Scientist: What surface does this nanobody cover on Escherichia coli antigen 43 (Ag43)?
The target sequence is: MNAGGKASDVTQNTGGALVTSTAATVTGTNRLGAFSVVAGKADNVVLENGGRLDVLSGHTATNTRVDDGGTLDIRNGGAATTVSMGNGGVLLADSGAAVSGTRSDGKAFSIGGGQADALMLEKGSSFTLNAGDTATDTTVNGGLFTARGGIEHWRAPPR
The starting binder is: QVQLQESGGGLVQPGGSLRLSCAASGFTVSTNQLSWVRQAPGEGREWVSAITGNFGDTYYADSVKGRFTIARDNVKNTLYLLMDSLKSDDTAVYYCARLEVDPRTKKPSWIWGQGTQVTVSS

Colleague: It covers a stretch of beta strands and adjoining loops, rich in small and polar residues. The structures and binding changes all come from a model's predictions, not from measurements. Numbering runs sequentially along each chain, without an antibody scheme, and every mutation is in the binder.

Scientist: Call the best design so far the template. Round 1 pairs p.Asp57Asn with p.Leu99Asp. Asp57 in CDR2 forms a salt bridge with target Arg65, while Leu99 in CDR3 grazes target Ser100, Ala108, Phe109 and Ser110. True or false: the variant would outperform the template?

Colleague: False, it is predicted to underperform badly, with no reliable binding arrangement. Losing the bridge or burying a charge could be responsible, but this round cannot separate them.

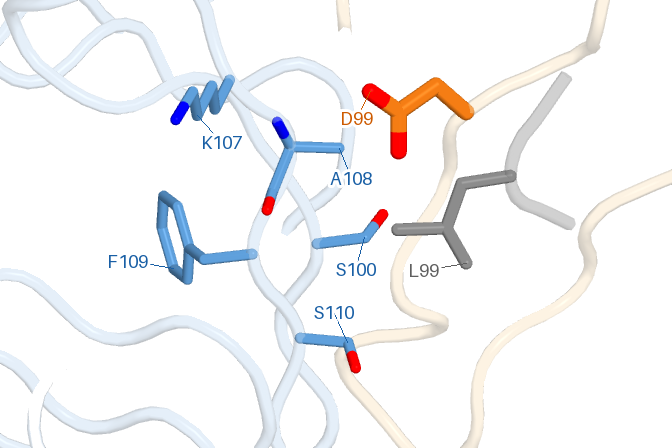
The p.Leu99Asp mutation, laid onto the template's pose, with the old side chain gray, the new one orange, and target Ser100, Ala108, Phe109 and Ser110 blue. The close-ups each come from a single predicted structure, whose polar contacts are dashed; a bond that most other predictions lack is treated as absent in the text.

Scientist: Round 2 is p.Gly53Arg, at a CDR2 glycine that brushes target Asn63 and Thr82. Is binding tightened or loosened?

Colleague: Greatly loosened, by the look of the prediction, and the binder cannot be placed with confidence. Arginine may be too bulky here.

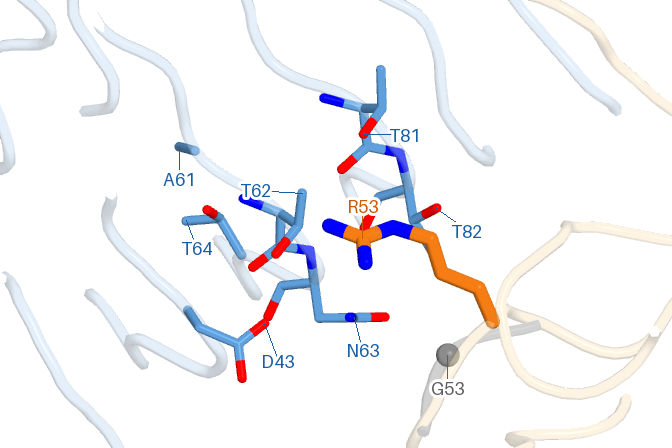
The p.Gly53Arg mutation, laid onto the template's pose, near target Asp43, Asn63 and Thr82.

Scientist: In round 3, how does p.Pro108Ala look for binding? This CDR3 proline rests against target Ser110.

Colleague: Poor; predicted binding deteriorates sharply, leaving no dependable pose. Proline restricts the backbone, so it may shape the loop as well as supply a contact.

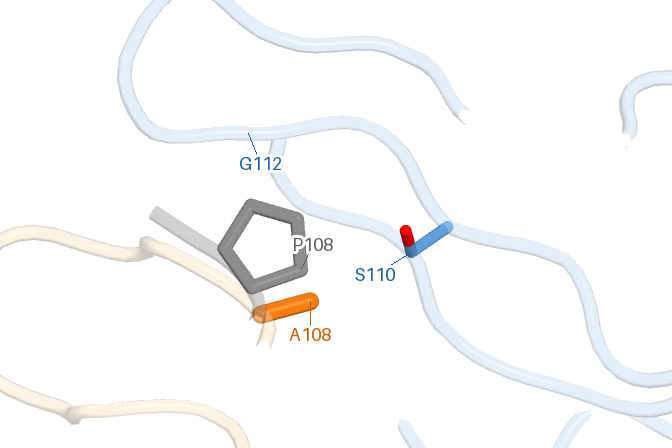
The p.Pro108Ala mutation beside target Ser110 and Gly112.

Scientist: Round 4 is p.Asn54Ser. Asn54 in CDR2 hydrogen-bonds to target Asn44 and lies against target Asn63, with a backbone hydrogen bond there too. True or false: serine would do better?

Colleague: False, the two are predicted to tie, so the template stays. Serine keeps both hydrogen bonds, and the lost packing seems dispensable.

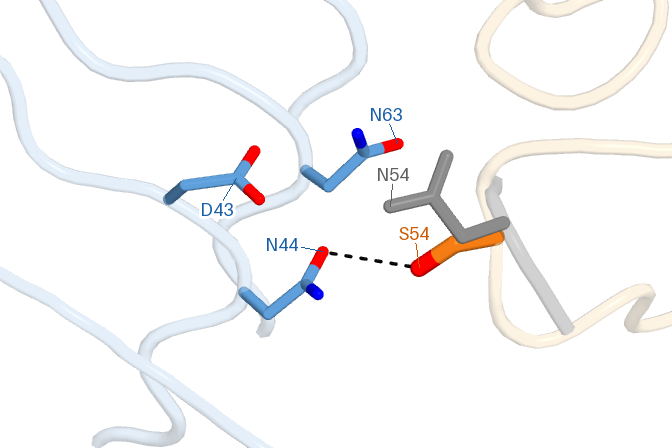
The p.Asn54Ser mutation beside target Asn44 and Asn63.

Scientist: Round 5 combines p.Thr52Ala and p.Leu99Asp. Thr52 in CDR2 sits against target Thr102, and binder Leu99 skims the strands around target Ala108. Tightened or loosened?

Colleague: Much loosened in the model, with no trustworthy pose. Both variants carrying p.Leu99Asp fare badly, which casts suspicion on the aspartate, though neither isolates it.

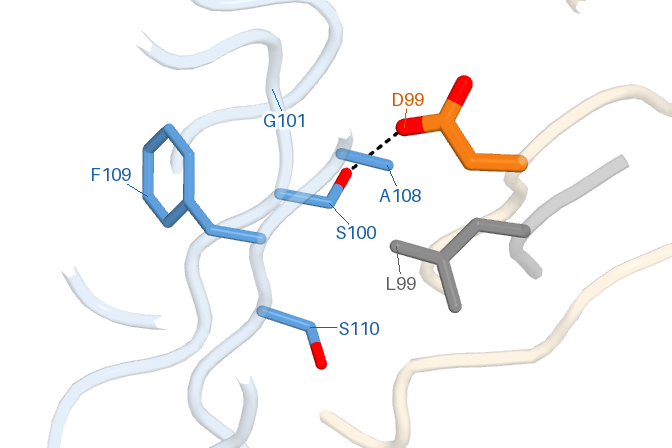
The p.Leu99Asp mutation near target Ser100, Ala108, Phe109 and Ser110.

Scientist: Round 6 is p.Asp57Ser alone, at the salt bridge to target Arg65. How does that look?

Colleague: Poor; computed binding falls steeply, and the binder's placement becomes uncertain. Serine is neutral and probably too short to engage that arginine well.

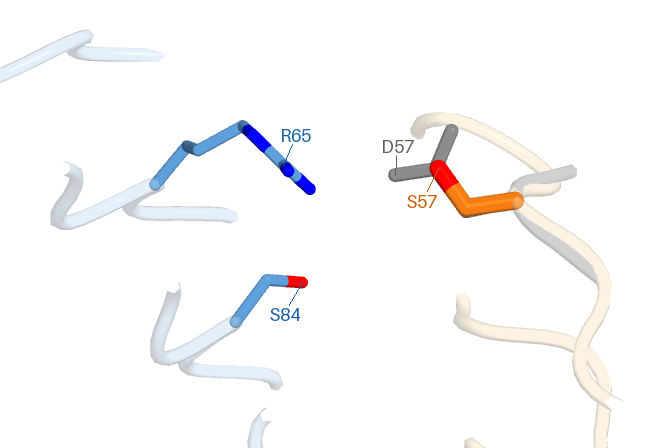
The p.Asp57Ser mutation, laid onto the template's pose, near target Arg65 and Ser84.

Scientist: Round 7 brings p.Asp102Asn and p.Trp110Lys, both in CDR3. Asp102 has no consistent target contact, and Trp110 leans on target Ala108. True or false: this pair would outperform the template?

Colleague: True, it is predicted to bind better, and it becomes the template. Neither new residue holds a steady contact. Elsewhere, binder Leu99, Glu100 and Val101 gain packing against target Ser110, Thr81 and Ala98 respectively, while binder Pro108 leaves target Ser110. The loop seems to resettle, perhaps helped by losing a bulky ring or a negative charge, but neither mutation can take the credit alone.

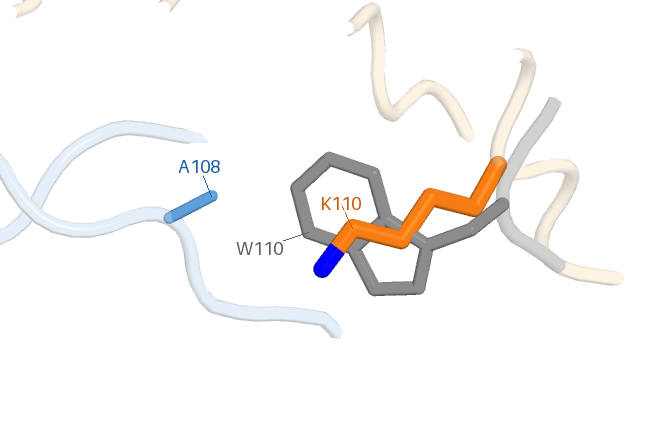
The p.Trp110Lys mutation beside target Ala108.

Scientist: Round 8 adds p.Thr31Gly and p.Leu99Pro. Thr31 in CDR1 lightly touches target Asn63 and Thr82, and Leu99 now packs against target Ala108, Phe109 and Ser110. Is binding tightened or loosened?

Colleague: Loosened considerably, the prediction suggests. Gly31 only grazes target Thr82, and Pro99 retains just target Ala108. Binder Glu100 and Val101 lose their new packing, and binder Asn54 loses its backbone hydrogen bond. Proline may distort CDR3, although a more flexible CDR1 could contribute.

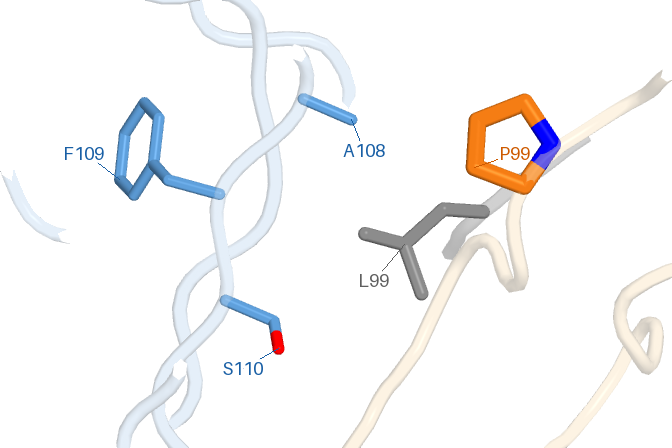
The p.Leu99Pro mutation beside target Ala108, Phe109 and Ser110.

Scientist: Round 9 is p.Lys106Met. This CDR3 lysine hydrogen-bonds to the backbone of target Gly77, touches target Ala98, and shares a backbone-to-backbone hydrogen bond with target Gly113. How does it look?

Colleague: Promising: predicted binding improves, and the mutation joins the template. Met106 keeps the bond to target Gly113 and nestles against target Gly77, Ala97 and Ala98, while binder Pro103 gains contact with target Thr60. This glycine and alanine patch probably suits a flexible nonpolar chain better than a charge that must shed water.

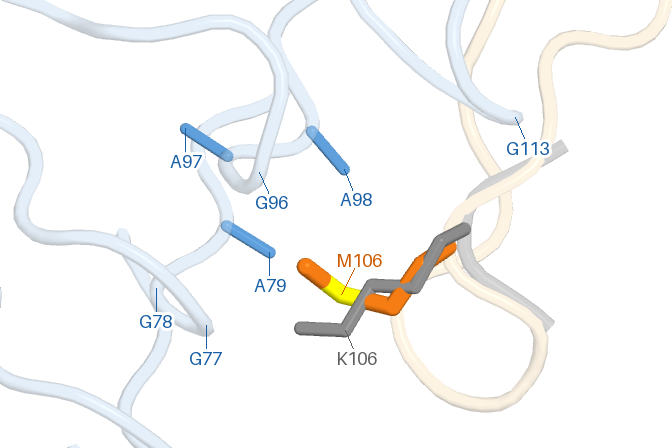
The p.Lys106Met mutation among target Gly77, Ala97, Ala98 and Gly113.

Scientist: Round 10 is p.Gln33Glu. Gln33 in CDR1 lies against target Gly101 and hydrogen-bonds to target Thr102. True or false: glutamate would outperform it?

Colleague: False, it is expected to underperform by a wide margin, and no convincing pose emerges. Glutamate has nearly the same shape, so the likely trouble is its charge or the loss of the amide's hydrogen-bond donor.

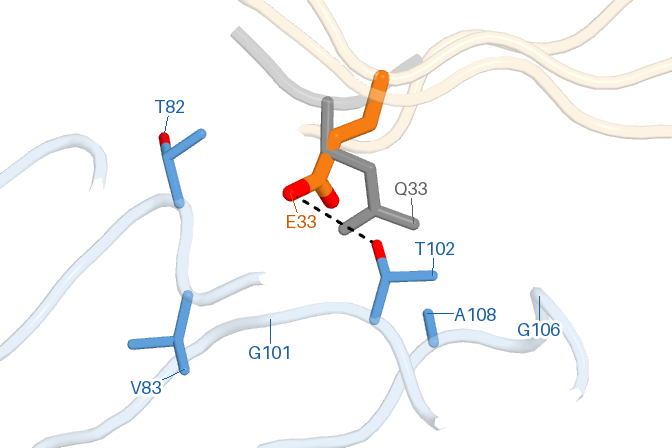
The p.Gln33Glu mutation near target Gly101, Thr102 and Ala108.

Scientist: Round 11 is p.Asn54Glu, where the asparagine touches and hydrogen-bonds with both target Asn44 and Asn63. Tightened or loosened?

Colleague: Seemingly neither, as modelled, so the template stands. Glu54 still bonds to target Asn44 and touches target Asn63, without the backbone bond. Binder Tyr59 shifts from target Asp105 to Thr102, and binder Thr52 leaves target Ser84. Position 54 appears to accept various polar side chains that reach target Asn44.

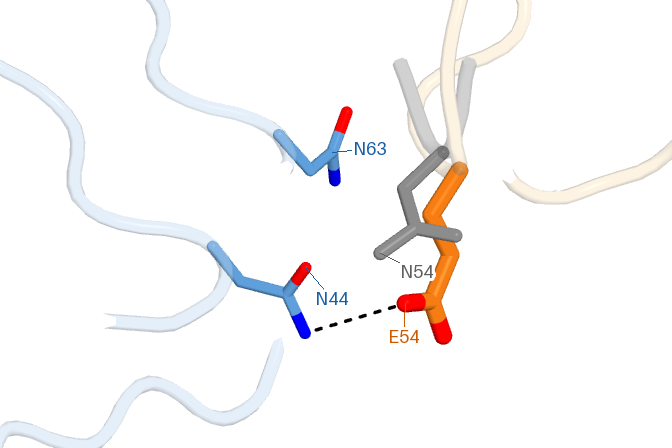
The p.Asn54Glu mutation beside target Asn44 and Asn63.

Scientist: How does p.Arg104Pro look in round 12? This CDR3 arginine makes no lasting contact with the target.

Colleague: Unremarkable, with predicted binding about unchanged, and it is not kept. Proline makes no lasting contact either. Binder Pro103 picks up target Ala79 and Thr81, while binder Thr52 and Phe55 lose target Ser84 and Val46 respectively. Those shifts may offset each other.

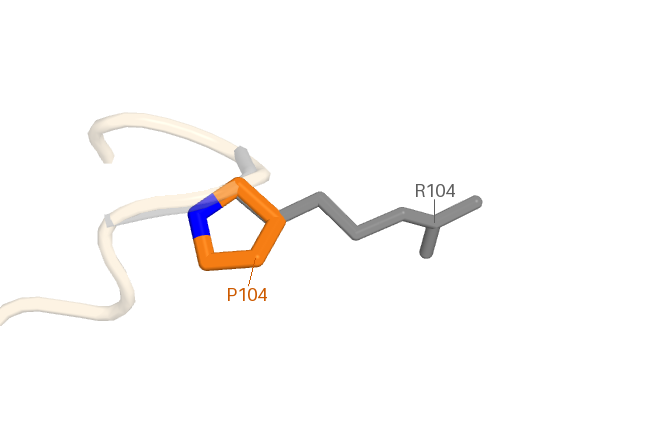
The p.Arg104Pro mutation, with no target residue close enough to draw.

Scientist: Round 13 is p.Asp57Asn by itself, again at the salt bridge with target Arg65. True or false: it would beat the template?

Colleague: False, the prediction is a tie, and aspartate stays. Asn57 hydrogen-bonds to target Arg65. Binder Thr52 trades packing against target Ser84 for a hydrogen bond to target Thr102, which binder Tyr59 also touches. A neutral partner of aspartate's length apparently suffices. That points further toward p.Leu99Asp in round 1, although the template has changed since then.

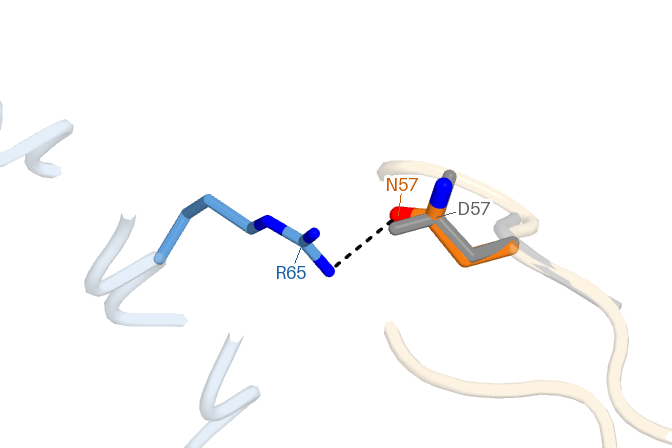
The p.Asp57Asn mutation beside target Arg65.

Scientist: Round 14 is p.Val101Tyr. Val101 in CDR3 lies along target Ala98, Val99 and Ser100, with a backbone hydrogen bond to that serine. Is binding tightened or loosened?

Colleague: Severely loosened, going by the model, which finds no secure placement. A large ring probably cannot fit where valine sits so close to the strand.

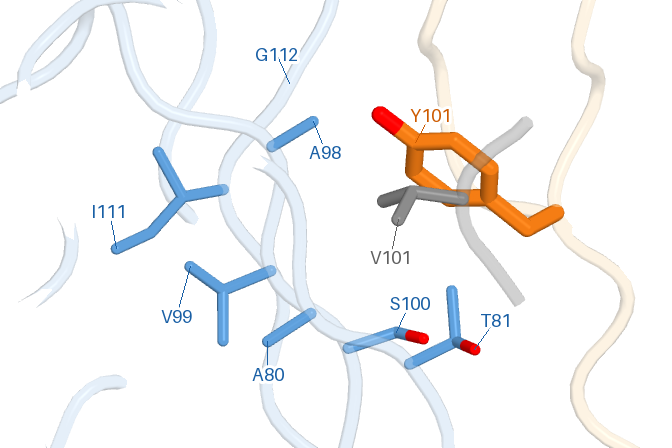
The p.Val101Tyr mutation near target Thr81, Ala98, Val99 and Ser100.

Scientist: Round 15 combines p.Val101Ala, at that same strand contact, with p.Met106His, where methionine covers target Gly77, Ala97 and Ala98 and bonds through its backbone to target Gly113. How does the pair look?

Colleague: Poor; predicted binding deteriorates greatly, without a credible pose. Alanine may leave a gap, and histidine may be too rigid or polar for its patch, but their effects cannot be separated.

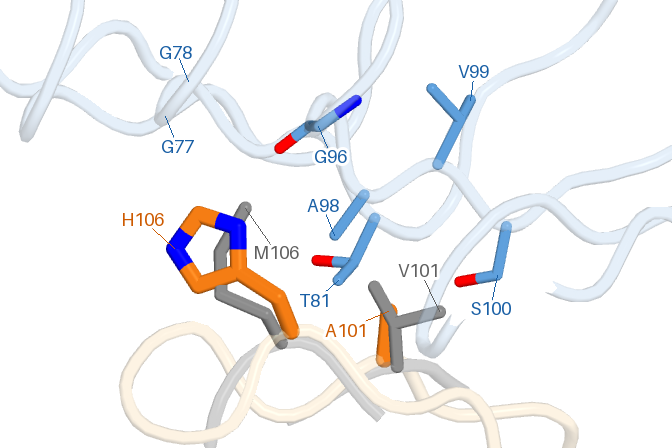
The p.Val101Ala and p.Met106His mutations near target Gly77, Ala98, Val99 and Ser100.

Scientist: Round 16 puts p.Gly53Arg on the current template, where the glycine still only brushes target Asn63 and Thr82. True or false: it would outperform the template?

Colleague: False, it is predicted to underperform. Arg53 forms a salt bridge with target Asp43 and presses on target Asn63, and binder Gln33 gains hydrogen bonds to target Ser84 and the backbone of target Val83. However, binder Asn54 loses its bond to target Asn44 and its packing against target Asn63, touching target Leu32 instead, and binder Thr52 leaves target Ser84. Arginine's bulk seems to cost more in displaced neighbours than its new contacts repay.

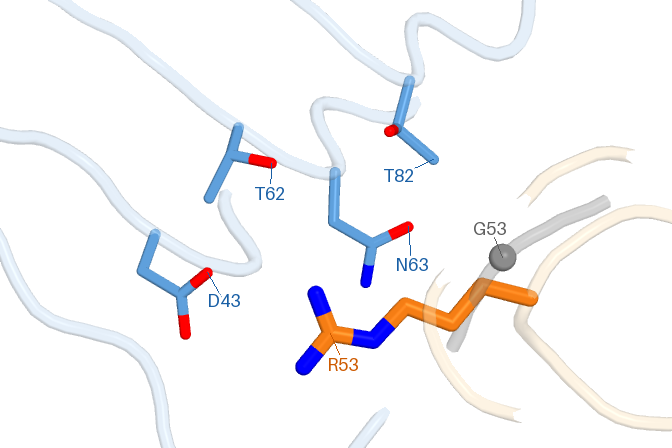
The p.Gly53Arg mutation near target Asp43, Asn63 and Thr82.

Scientist: Which design ranks best overall?

Colleague: The round 9 template, carrying p.Asp102Asn, p.Lys106Met and p.Trp110Lys. It is predicted to bind far better than the start, with a confidently modelled interface.
Its sequence is: QVQLQESGGGLVQPGGSLRLSCAASGFTVSTNQLSWVRQAPGEGREWVSAITGNFGDTYYADSVKGRFTIARDNVKNTLYLLMDSLKSDDTAVYYCARLEVNPRTMKPSKIWGQGTQVTVSS

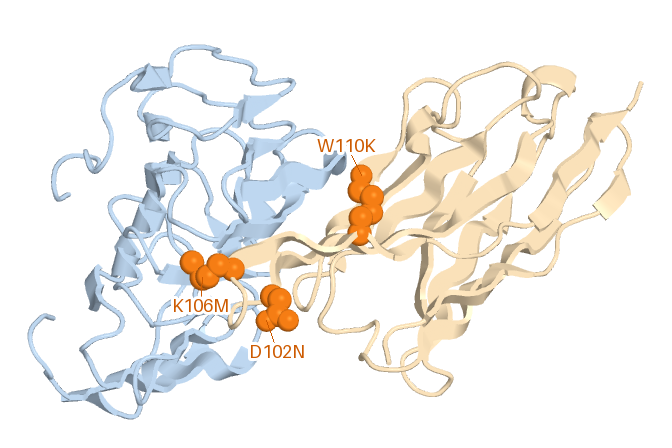
The whole final complex, with the target pale blue, the binder pale orange, and side chains that differ from the start as orange spheres.

Scientist: So what does this target want from a binder?

Colleague: The predictions favor a CDR3 that lays moderately sized nonpolar side chains against small target residues. Binder Leu99 covers target Ala108 and Ser110, binder Val101 follows target Ala98 through Ser100, and binder Met106 meets target Gly77, Ala97 and Ala98, with binder Pro108 probably supporting the loop. Binder Asn102 and Lys110 are favored as a pair, despite making no steady contact.

In the other loops, they favor a neutral amide at binder position 33 for target Thr102, aspartate or asparagine at 57 for target Arg65, and glycine at 53. Binder position 54 accepts several polar residues, and 104 tolerates proline. Binder Trp47, Thr52, Phe55 and Tyr59 add packing, though no round isolates their contributions.

The predictions argue against bulk at binder positions 53 and 101, serine at 57, alanine at 108, and negative charge at 33 and probably 99. Proline at 99 is also suspect. Close fit appears to matter more on this surface than an extra salt bridge.